Shaping a minibinder against a Taibaiella nuclear transport factor 2 family protein

The target is a nuclear transport factor 2 family protein from Taibaiella, or possibly one domain of it: MKESIAQFFDDYARRFNESLPGGVVDIEKTAACFAASFIESNPNKIICTKNDEAFKASIPHGFEYYRSIGLQSMKICSKAITILDDFHALVKVHWQSLYIKKEGNKMELGFDIHYMVRRENNQIQIFSYTSGDEQEFLEKHGLVPYK

The starting design is a minibinder of 76 residues: MVDVKEMKLLIEYAQRKADDDPELQRDLEELEDVLDRHPKYIPVDNPDFQEALRKVAPKAKKYSAAFAYLFRFPLQ

Modelled complex:
């Protein structure tokens, strides 16, 4: 189970990075990483999201936003996998992002996301995750749309 | 030109993220009402569309810049 969860996150990261250069975003495979309903939580708010056409419509715009602030890559530095039972795991992923700022300077930023995943019939899906305050983090480091 | 169907999907997504903000909900409903007057496309410079966007974009930013970016069409 740990090995398949580790591979799921490696594939998730690979697909994320393939979507950054502005080519075709594989919306269906990206959305398939998430359960039919999932919970996002950060220091400001809990958000309940349905994995439907509205969520799928938002996916390309999320990548456009990250491109607009100069995101070049999002690499997994480490995964800490805690098996909770036969169906569930907690996964702490330490991400390292690389940005090129509007001025041309490179910036590398690390952050953690804690994911809750469920495995059923050899399919792994994220049904919850927590993160820091992304808005505050990006503003603190001067990551704004190039416009 | 803005695709009305896609914009309505983004409004639906935004309404879920801002489910506890009645002022933003009303502004998103107003934006949707403007879009309902157009069958497939609305010009980005349509005055009613621009006015509705001006109400939504600042409120969306309090959640995140990425969320506000959903409504990034040029404000005049």
């Amino acid at each position: 189970m740990k090995e398949s969860i580790a591979q799921f996150f490696d594939d998730y990261a690979r697909r994320f990075n393939e979507s950054l250069p502005g080519g075709v975003v594989d919306i269906e495979k990206t959305a398939a990483c998430f359960a039919a309903s999932f919970i996002e939580s950060n220091p400001n708010k809990i958000i309940c999201t349905k994995n439907d056409e509205a969520f799928k419509a938002s996916i390309p715009h999320g990548f456009e936003y990250y491109r607009s602030i100069g995101l070049q890559s999002m690499k997994i530095c480490s995964k800490a996998i805690t098996i909770l039972d036969d169906f569930h795991a907690l996964v702490k992923v330490h991400w390292q992002s690389l940005y090129i700022k509007k001025e041309g300077n490179k910036m590398e930023l690390g952050f953690d996301i804690h994911y809750m995943v469920r495995r059923e019939n050899n399919q792994i899906q994220i049904f919850s995750y927590t993160s820091g305050d992304e808005q505050e983090f990006l503003e603190k480091h001067g990551l704004v749309p190039y416009k | 030109m803005v695709d009305v169907k896609e914009m309505k999907l983004l409004i639906e997504y935004a309404q879920r993220k801002a489910d506890d903000d009645p002022e933003l909900q009303r502004d998103l409903e107003e934006l949707e009402d403007v879009l309902d007057r157009h069958p497939k496309y609305i010009p980005v410079d349509n005055p009613d569309f621009q006015e509705a966007l001006r109400k939504v974009a600042p409120k969306a930013k309090k959640y995140s810049a990425a969320f506000a970016y959903l409504f990034r069409f040029p404000l005049q």

The site centres on a helical stretch of the target from Glu53 to Ser68, with Asp52 in the adjoining loop. Nearby lie Gln135 and the strand residues Glu40, Lys45 and Ile47. The binder's first helix lays Leu9, Leu10 and Tyr13 along that stretch, while its fourth helix meets the far end, around target Tyr65.

All structures and outcomes here are computed, with the effect of each swap inferred from a predicted interface and never measured. Each trial alters the incumbent, the best design so far, and is compared with it.

After p.Arg72Thr, is the binder predicted to hold the target more or less avidly? More avidly, it seems, and the variant becomes the incumbent. Position 72 lies in the binder's fourth helix, where neither the long, positive arginine nor the small threonine makes a steady target contact. Elsewhere, binder Lys17 loses its salt bridge to target Glu40, and binder Tyr69 loses touch with target Ser68. These contacts do not explain the gain.

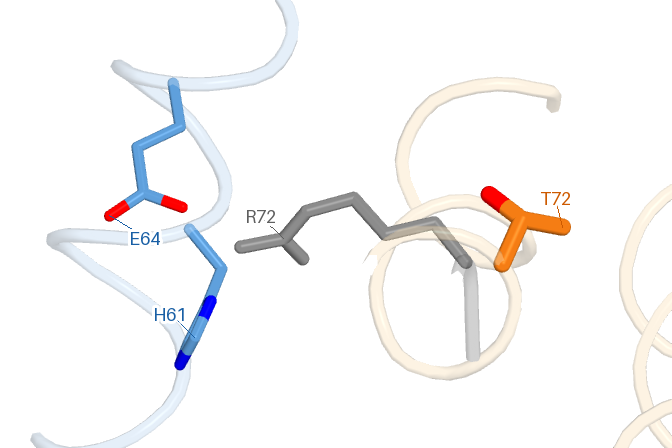
The p.Arg72Thr swap near target His61 and Glu64, with the old side chain gray, the new one orange and target residues blue. Only one of the repeated predictions is pictured each time, with dashes for its possible hydrogen bonds; the discussion ignores those that don't recur across predictions.

How would you characterise the outcome of p.Tyr13Trp with p.Arg16Glu? Predicted binding is greatly impaired. In the binder's first helix, tryptophan meets the same target residues as tyrosine: Ala54, Phe55 and Ser58. Arg16, however, forms a salt bridge with target Asp52, and glutamate puts a negative charge beside that negative partner. Binder Phe73, which rests against target His61 in the incumbent, also loses that contact. Repulsion is a plausible cause, though the bulkier ring may share the blame.

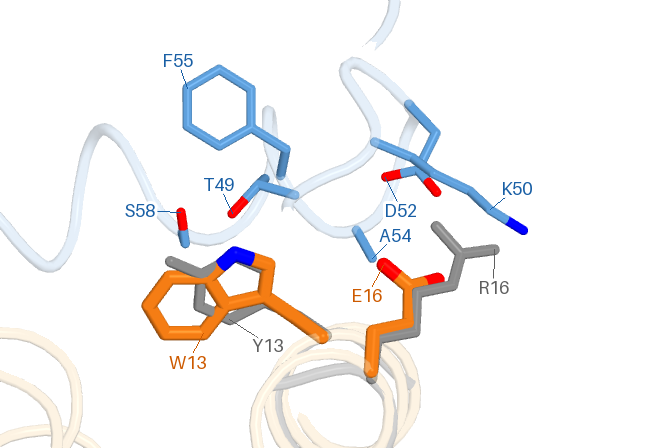
The p.Tyr13Trp and p.Arg16Glu swaps, with target Asp52, Ala54, Phe55 and Ser58.

Plainly, does p.Leu9Ile help or harm predicted binding? It harms, and badly. Leu9, in the binder's first helix, lies across target Glu53, Ala54 and Ala57, whereas isoleucine only grazes Ala57. Its neighbour Leu10 also comes away from target Ala57 and Ser58. Isoleucine has the same atoms as leucine but branches closer to the backbone, so shape probably matters here beyond simple greasiness.

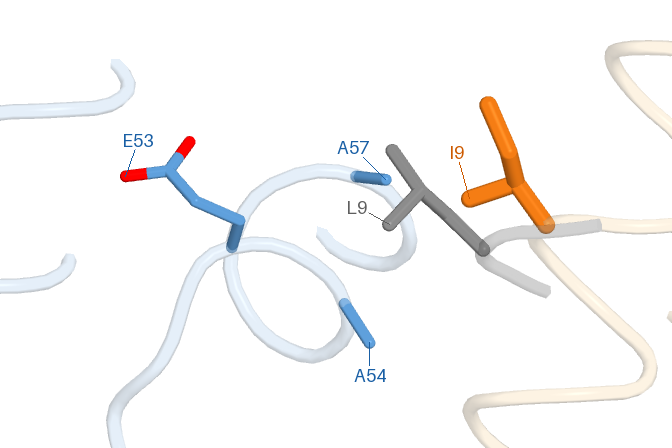
The p.Leu9Ile swap, with target Glu53, Ala54 and Ala57.

Would you keep or drop a variant carrying p.Glu6Phe and p.Ala66Asn? Drop it; modelled binding suffers heavily. Glu6, in the binder's first helix, hydrogen bonds to target His61. Phenylalanine cannot make that bond and settles against target Ala57 instead, while binder Leu10 loses target Ser58. In the fourth helix, Asn66 touches target Tyr65 as alanine does. New contacts elsewhere, including a backbone hydrogen bond from binder Lys17 to target Lys45, do not compensate. The lost His61 bond is a reasonable suspect, but neither swap is tested alone.

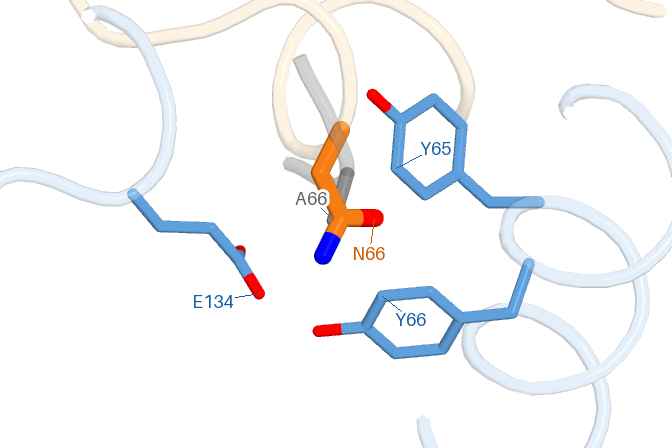
The p.Ala66Asn swap, with target Tyr65, Tyr66 and Glu134.

With p.Tyr13His and p.Ala65Ile together, should we expect more avid or less avid binding? Far less avid, it seems. Histidine at binder position 13 keeps tyrosine's partners, although its ring is smaller and more polar. In the fourth helix, binder Ala65 sits against target Tyr65 and makes a backbone hydrogen bond to target Gln135. Isoleucine touches both and reaches target Leu138, but the hydrogen bond disappears. Either a poorer ring or a displaced backbone could account for the decline.

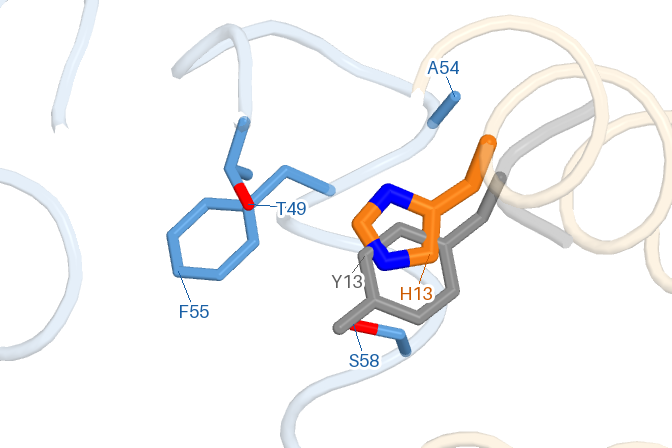
The p.Tyr13His swap, with target Thr49, Ala54, Phe55 and Ser58.

What is the predicted outcome of p.Phe73Val? Severely impaired binding. Phe73, in the loop after the binder's fourth helix, rests against target His61, and the shorter valine finds no steady partner. Salt bridges form from binder Lys17 to target Glu40 and from binder Asp19 to target Lys45, without rescuing the design. The large ring probably supplies a cover for the histidine that valine cannot.

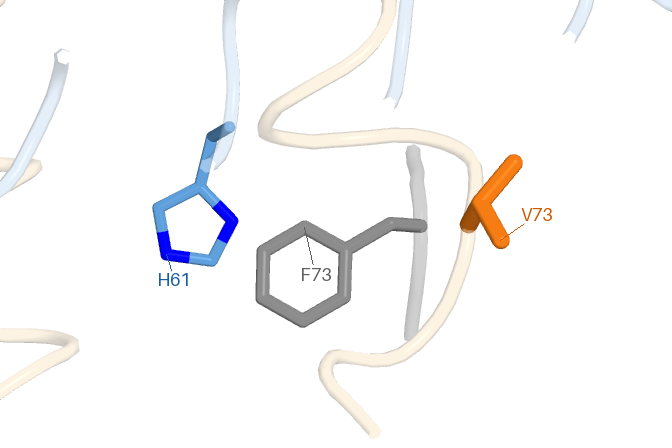
The p.Phe73Val swap, with target His61.

Does p.Ala66Lys help or harm in the model? Neither, really, so the incumbent stays. The lysine, in the binder's fourth helix, keeps alanine's contact with target Tyr65 and extends to target Tyr66, touching it and forming a hydrogen bond. Binder Tyr69 regains target Ser68, but binder Phe73 leaves target His61. Gains and losses may cancel; position 66 appears to have room for a long, flexible side chain.

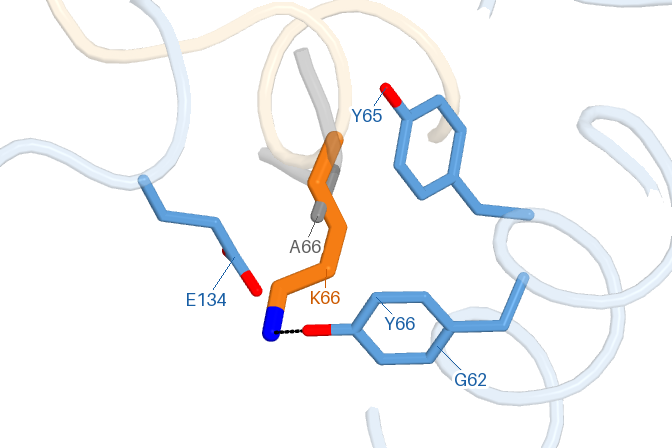
The p.Ala66Lys swap, with target Gly62, Tyr65, Tyr66 and Glu134.

Is p.Tyr69Leu a swap to keep or to drop? Drop it; predicted binding falls steeply. Tyr69, in the binder's fourth helix, lies against target Glu64 and Tyr65, and leucine touches the same residues. Binder Asp19 even gains its salt bridge to target Lys45, so the list of partners leaves the loss unexplained. Perhaps a broad, flat ring with a polar tip suits this partly polar surface better than leucine does.

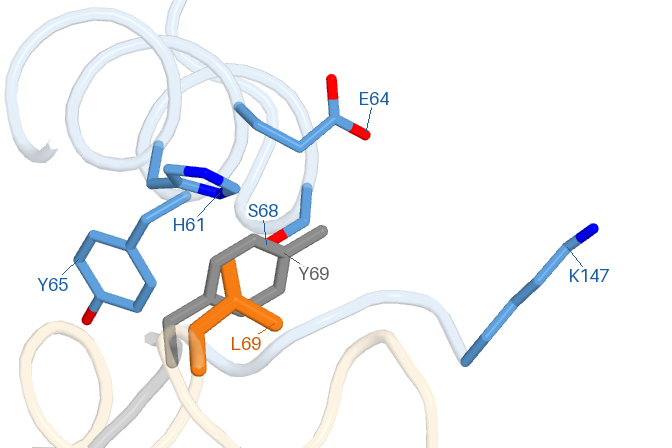
The p.Tyr69Leu swap, with target His61, Glu64, Tyr65, Ser68 and Lys147.

After p.Leu9Asn and p.Lys17Val, is modelled binding more or less avid? Less avid, it seems. Both positions are in the binder's first helix. Asparagine, branched like leucine but polar, retains target Glu53 and Ala54 and gives up Ala57. Valine preserves lysine's contact with target Ile47 and adds a backbone hydrogen bond to target Lys45, though it removes a positive charge. Both replacements of Leu9 weaken the contact with Ala57, which suggests it matters, but here the valine could also contribute.

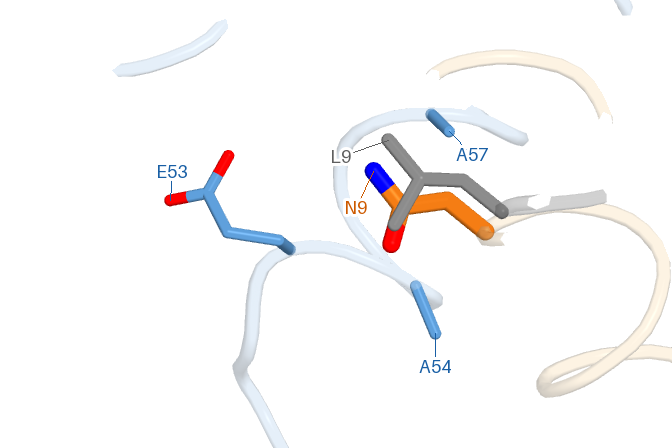
The p.Leu9Asn swap, with target Glu53, Ala54 and Ala57.

How would you describe binding after p.Ala65Pro? Greatly impaired, by prediction. Proline at the start of the binder's fourth helix touches target Tyr65 and Gln135, but alanine's backbone hydrogen bond to Gln135 is gone, as is the contact of binder Phe73 with target His61. Proline has no amide hydrogen and restricts the backbone. Since isoleucine loses the same bond, a small residue may be what lets this backbone approach the glutamine.

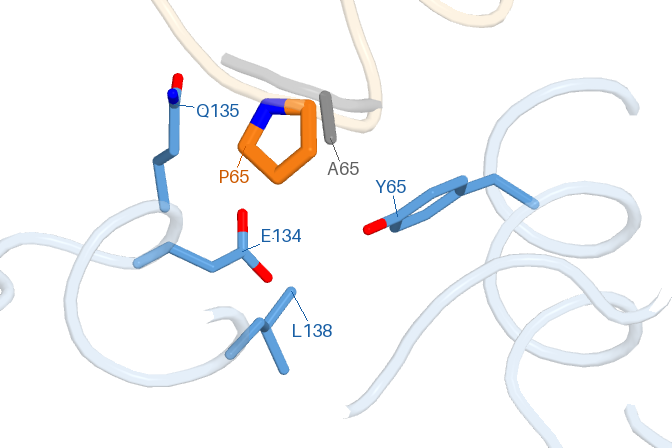
The p.Ala65Pro swap, with target Tyr65, Glu134, Gln135 and Leu138.

Should we expect p.Ser64Thr to help or harm binding? It harms. Ser64, in the loop just before the binder's fourth helix, only brushes target Gln135. Threonine keeps the hydroxyl, adds a methyl group and lightly touches target Asn42 as well. Such faint contacts explain little, although the extra branch might disturb the turn that positions binder Ala65.

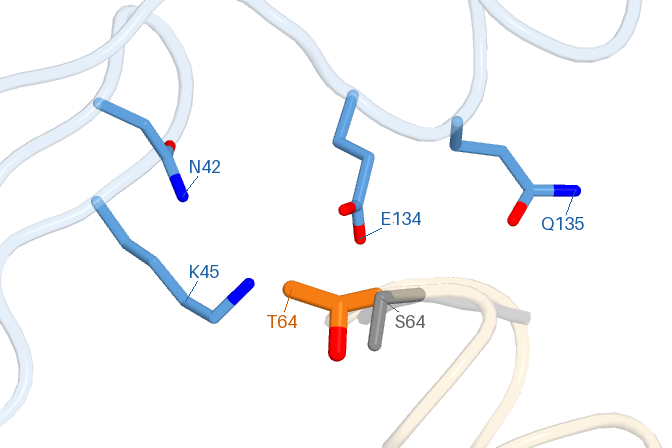
The p.Ser64Thr swap, with target Asn42, Lys45, Glu134 and Gln135.

Would you keep or drop p.Glu12Met combined with p.Lys17Arg? Keep it; predicted binding improves, and this is the new incumbent, with Thr72 carried along. In the binder's first helix, Glu12 touches target Ala54 but holds a negative charge near target Asp52. Methionine keeps the contact and sheds the charge. Arg17 stays against target Ile47 and makes a salt bridge with target Glu40, which the incumbent's lysine lacks. Both changes make sense beside acidic residues, and the credit cannot be divided between them.

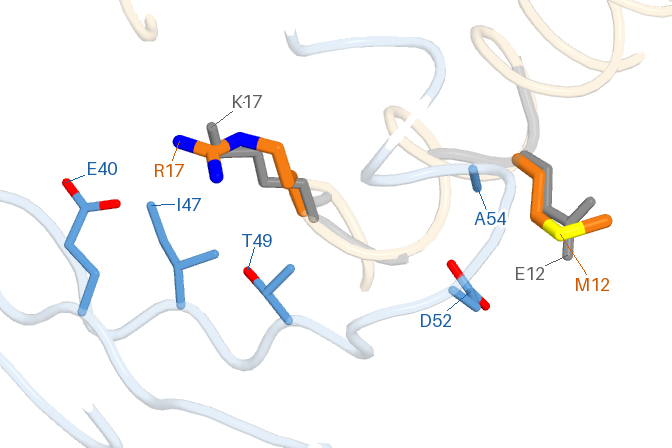
The p.Glu12Met and p.Lys17Arg swaps, with target Glu40, Ile47, Thr49, Asp52 and Ala54.

Given p.Met7Leu with p.Phe73Val, does the binder bind more or less avidly in the model? Less avidly, it seems. Position 7, in the binder's first helix, has no steady target contact with either side chain. Valine at 73 again forfeits target His61. Binder Lys61 picks up target Gln135, and binder Tyr69 picks up target Ser68 and Pro145, without making up the difference. The result agrees with the earlier valine trial, though the drop is smaller and the background differs.

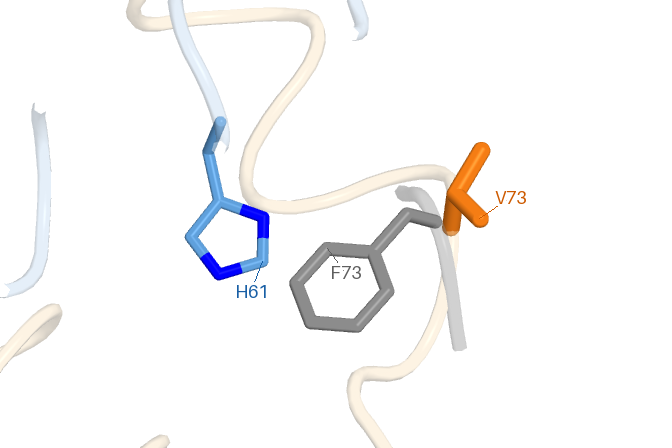
The p.Phe73Val swap, with target His61.

What outcome would you assign to p.Pro39Gly? Essentially unchanged binding, as computed, and the incumbent stands. Position 39 lies in a binder loop, and neither residue makes steady contact with the target. Trading rigid proline for flexible glycine can loosen a loop, but any such effect seems not to reach the interface.

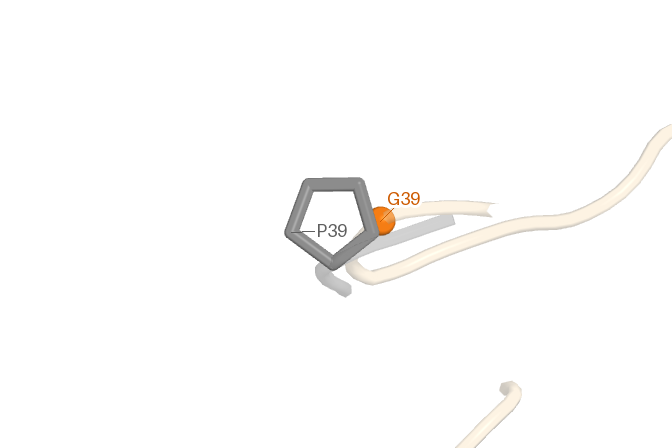
The p.Pro39Gly swap, with no target residue close enough to be drawn.

Taken together, do p.Leu10Asn and p.Phe73Tyr help or harm? They harm predicted binding greatly. Leu10, in the binder's first helix, spans target Ala57, Ser58 and His61, while asparagine scarcely reaches His61. Tyrosine at binder position 73 preserves the ring contact with that histidine. The loss of leucine's nonpolar packing is the likelier cause, although tyrosine's added hydroxyl is not tested separately.

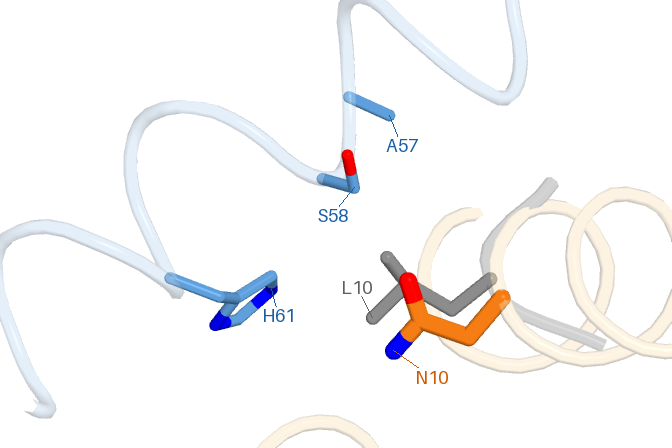
The p.Leu10Asn swap, with target Ala57, Ser58 and His61.

Would you retain p.Asp19Glu or let it go? Let it go; modelled binding suffers. Asp19, in the loop after the binder's first helix, forms a salt bridge with target Lys45. Glutamate carries the same charge on a longer arm, yet makes no steady contact. The shorter side chain apparently places the charge better.

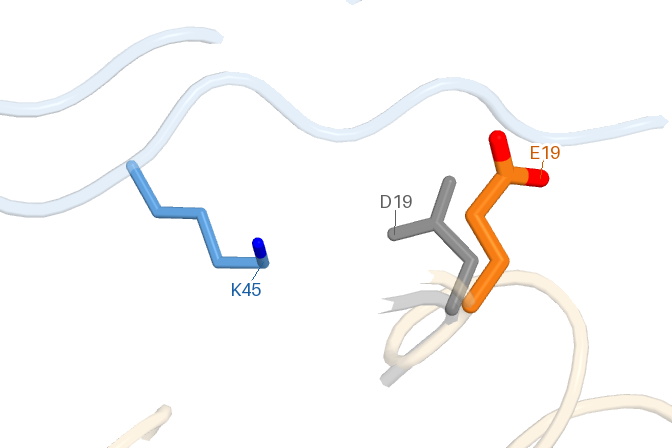
The p.Asp19Glu swap, with target Lys45.

After p.Leu10Ile, is the expected binding more or less avid? Less avid, it seems. Isoleucine at this position in the binder's first helix keeps target His61 but loses Ala57 and Ser58, both of which leucine reaches. Asparagine loses those partners too, and isoleucine is as nonpolar as leucine, so the position appears to need leucine's shape as well as its chemistry.

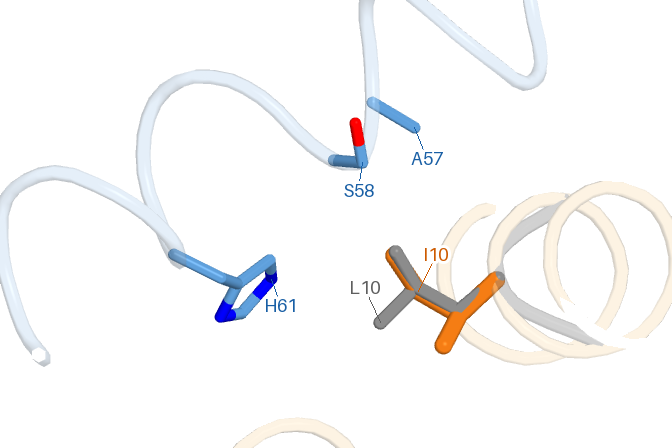
The p.Leu10Ile swap, with target Ala57, Ser58 and His61.

The best design overall carries p.Glu12Met, p.Lys17Arg and p.Arg72Thr. Its interface is confidently modelled, and its predicted binding is far better than that of the start.

Its sequence is: MVDVKEMKLLIMYAQRRADDDPELQRDLEELEDVLDRHPKYIPVDNPDFQEALRKVAPKAKKYSAAFAYLFTFPLQ

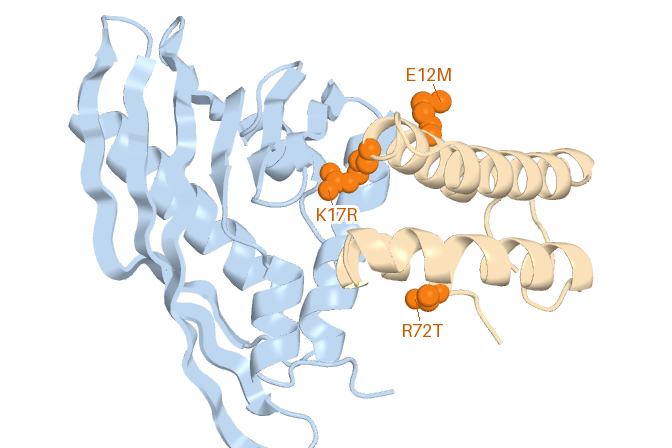
The whole final complex, with the target pale blue, the binder pale orange and the side chains that differ from the start as orange spheres.

What, then, does this target want from a binder? Along the target's helix from Glu53 to His61, the predictions favor leucines at binder positions 9 and 10, and disfavor isoleucine even though it looks a safe substitute. They favor Phe73 against target His61 and Tyr69 against target Glu64 and Tyr65, where smaller aliphatic side chains fare poorly. Binder Tyr13 and the hydrogen-bonding Glu6 also seem worth keeping, though both are changed only in paired swaps. Near target Gln135, small residues are favored at binder positions 64 and 65, with the backbone hydrogen bond intact, while position 66 tolerates lysine.

Around the edge, the predictions favor complementary charge: arginines at binder positions 16 and 17 facing target Asp52 and Glu40, neutral methionine at 12, and aspartates at 19 and 20 facing target Lys45. They also prefer threonine to arginine at binder position 72, for reasons the contacts do not reveal. They argue against acids beside target Asp52, a longer side chain at binder position 19, and giving up close packing for new contacts elsewhere.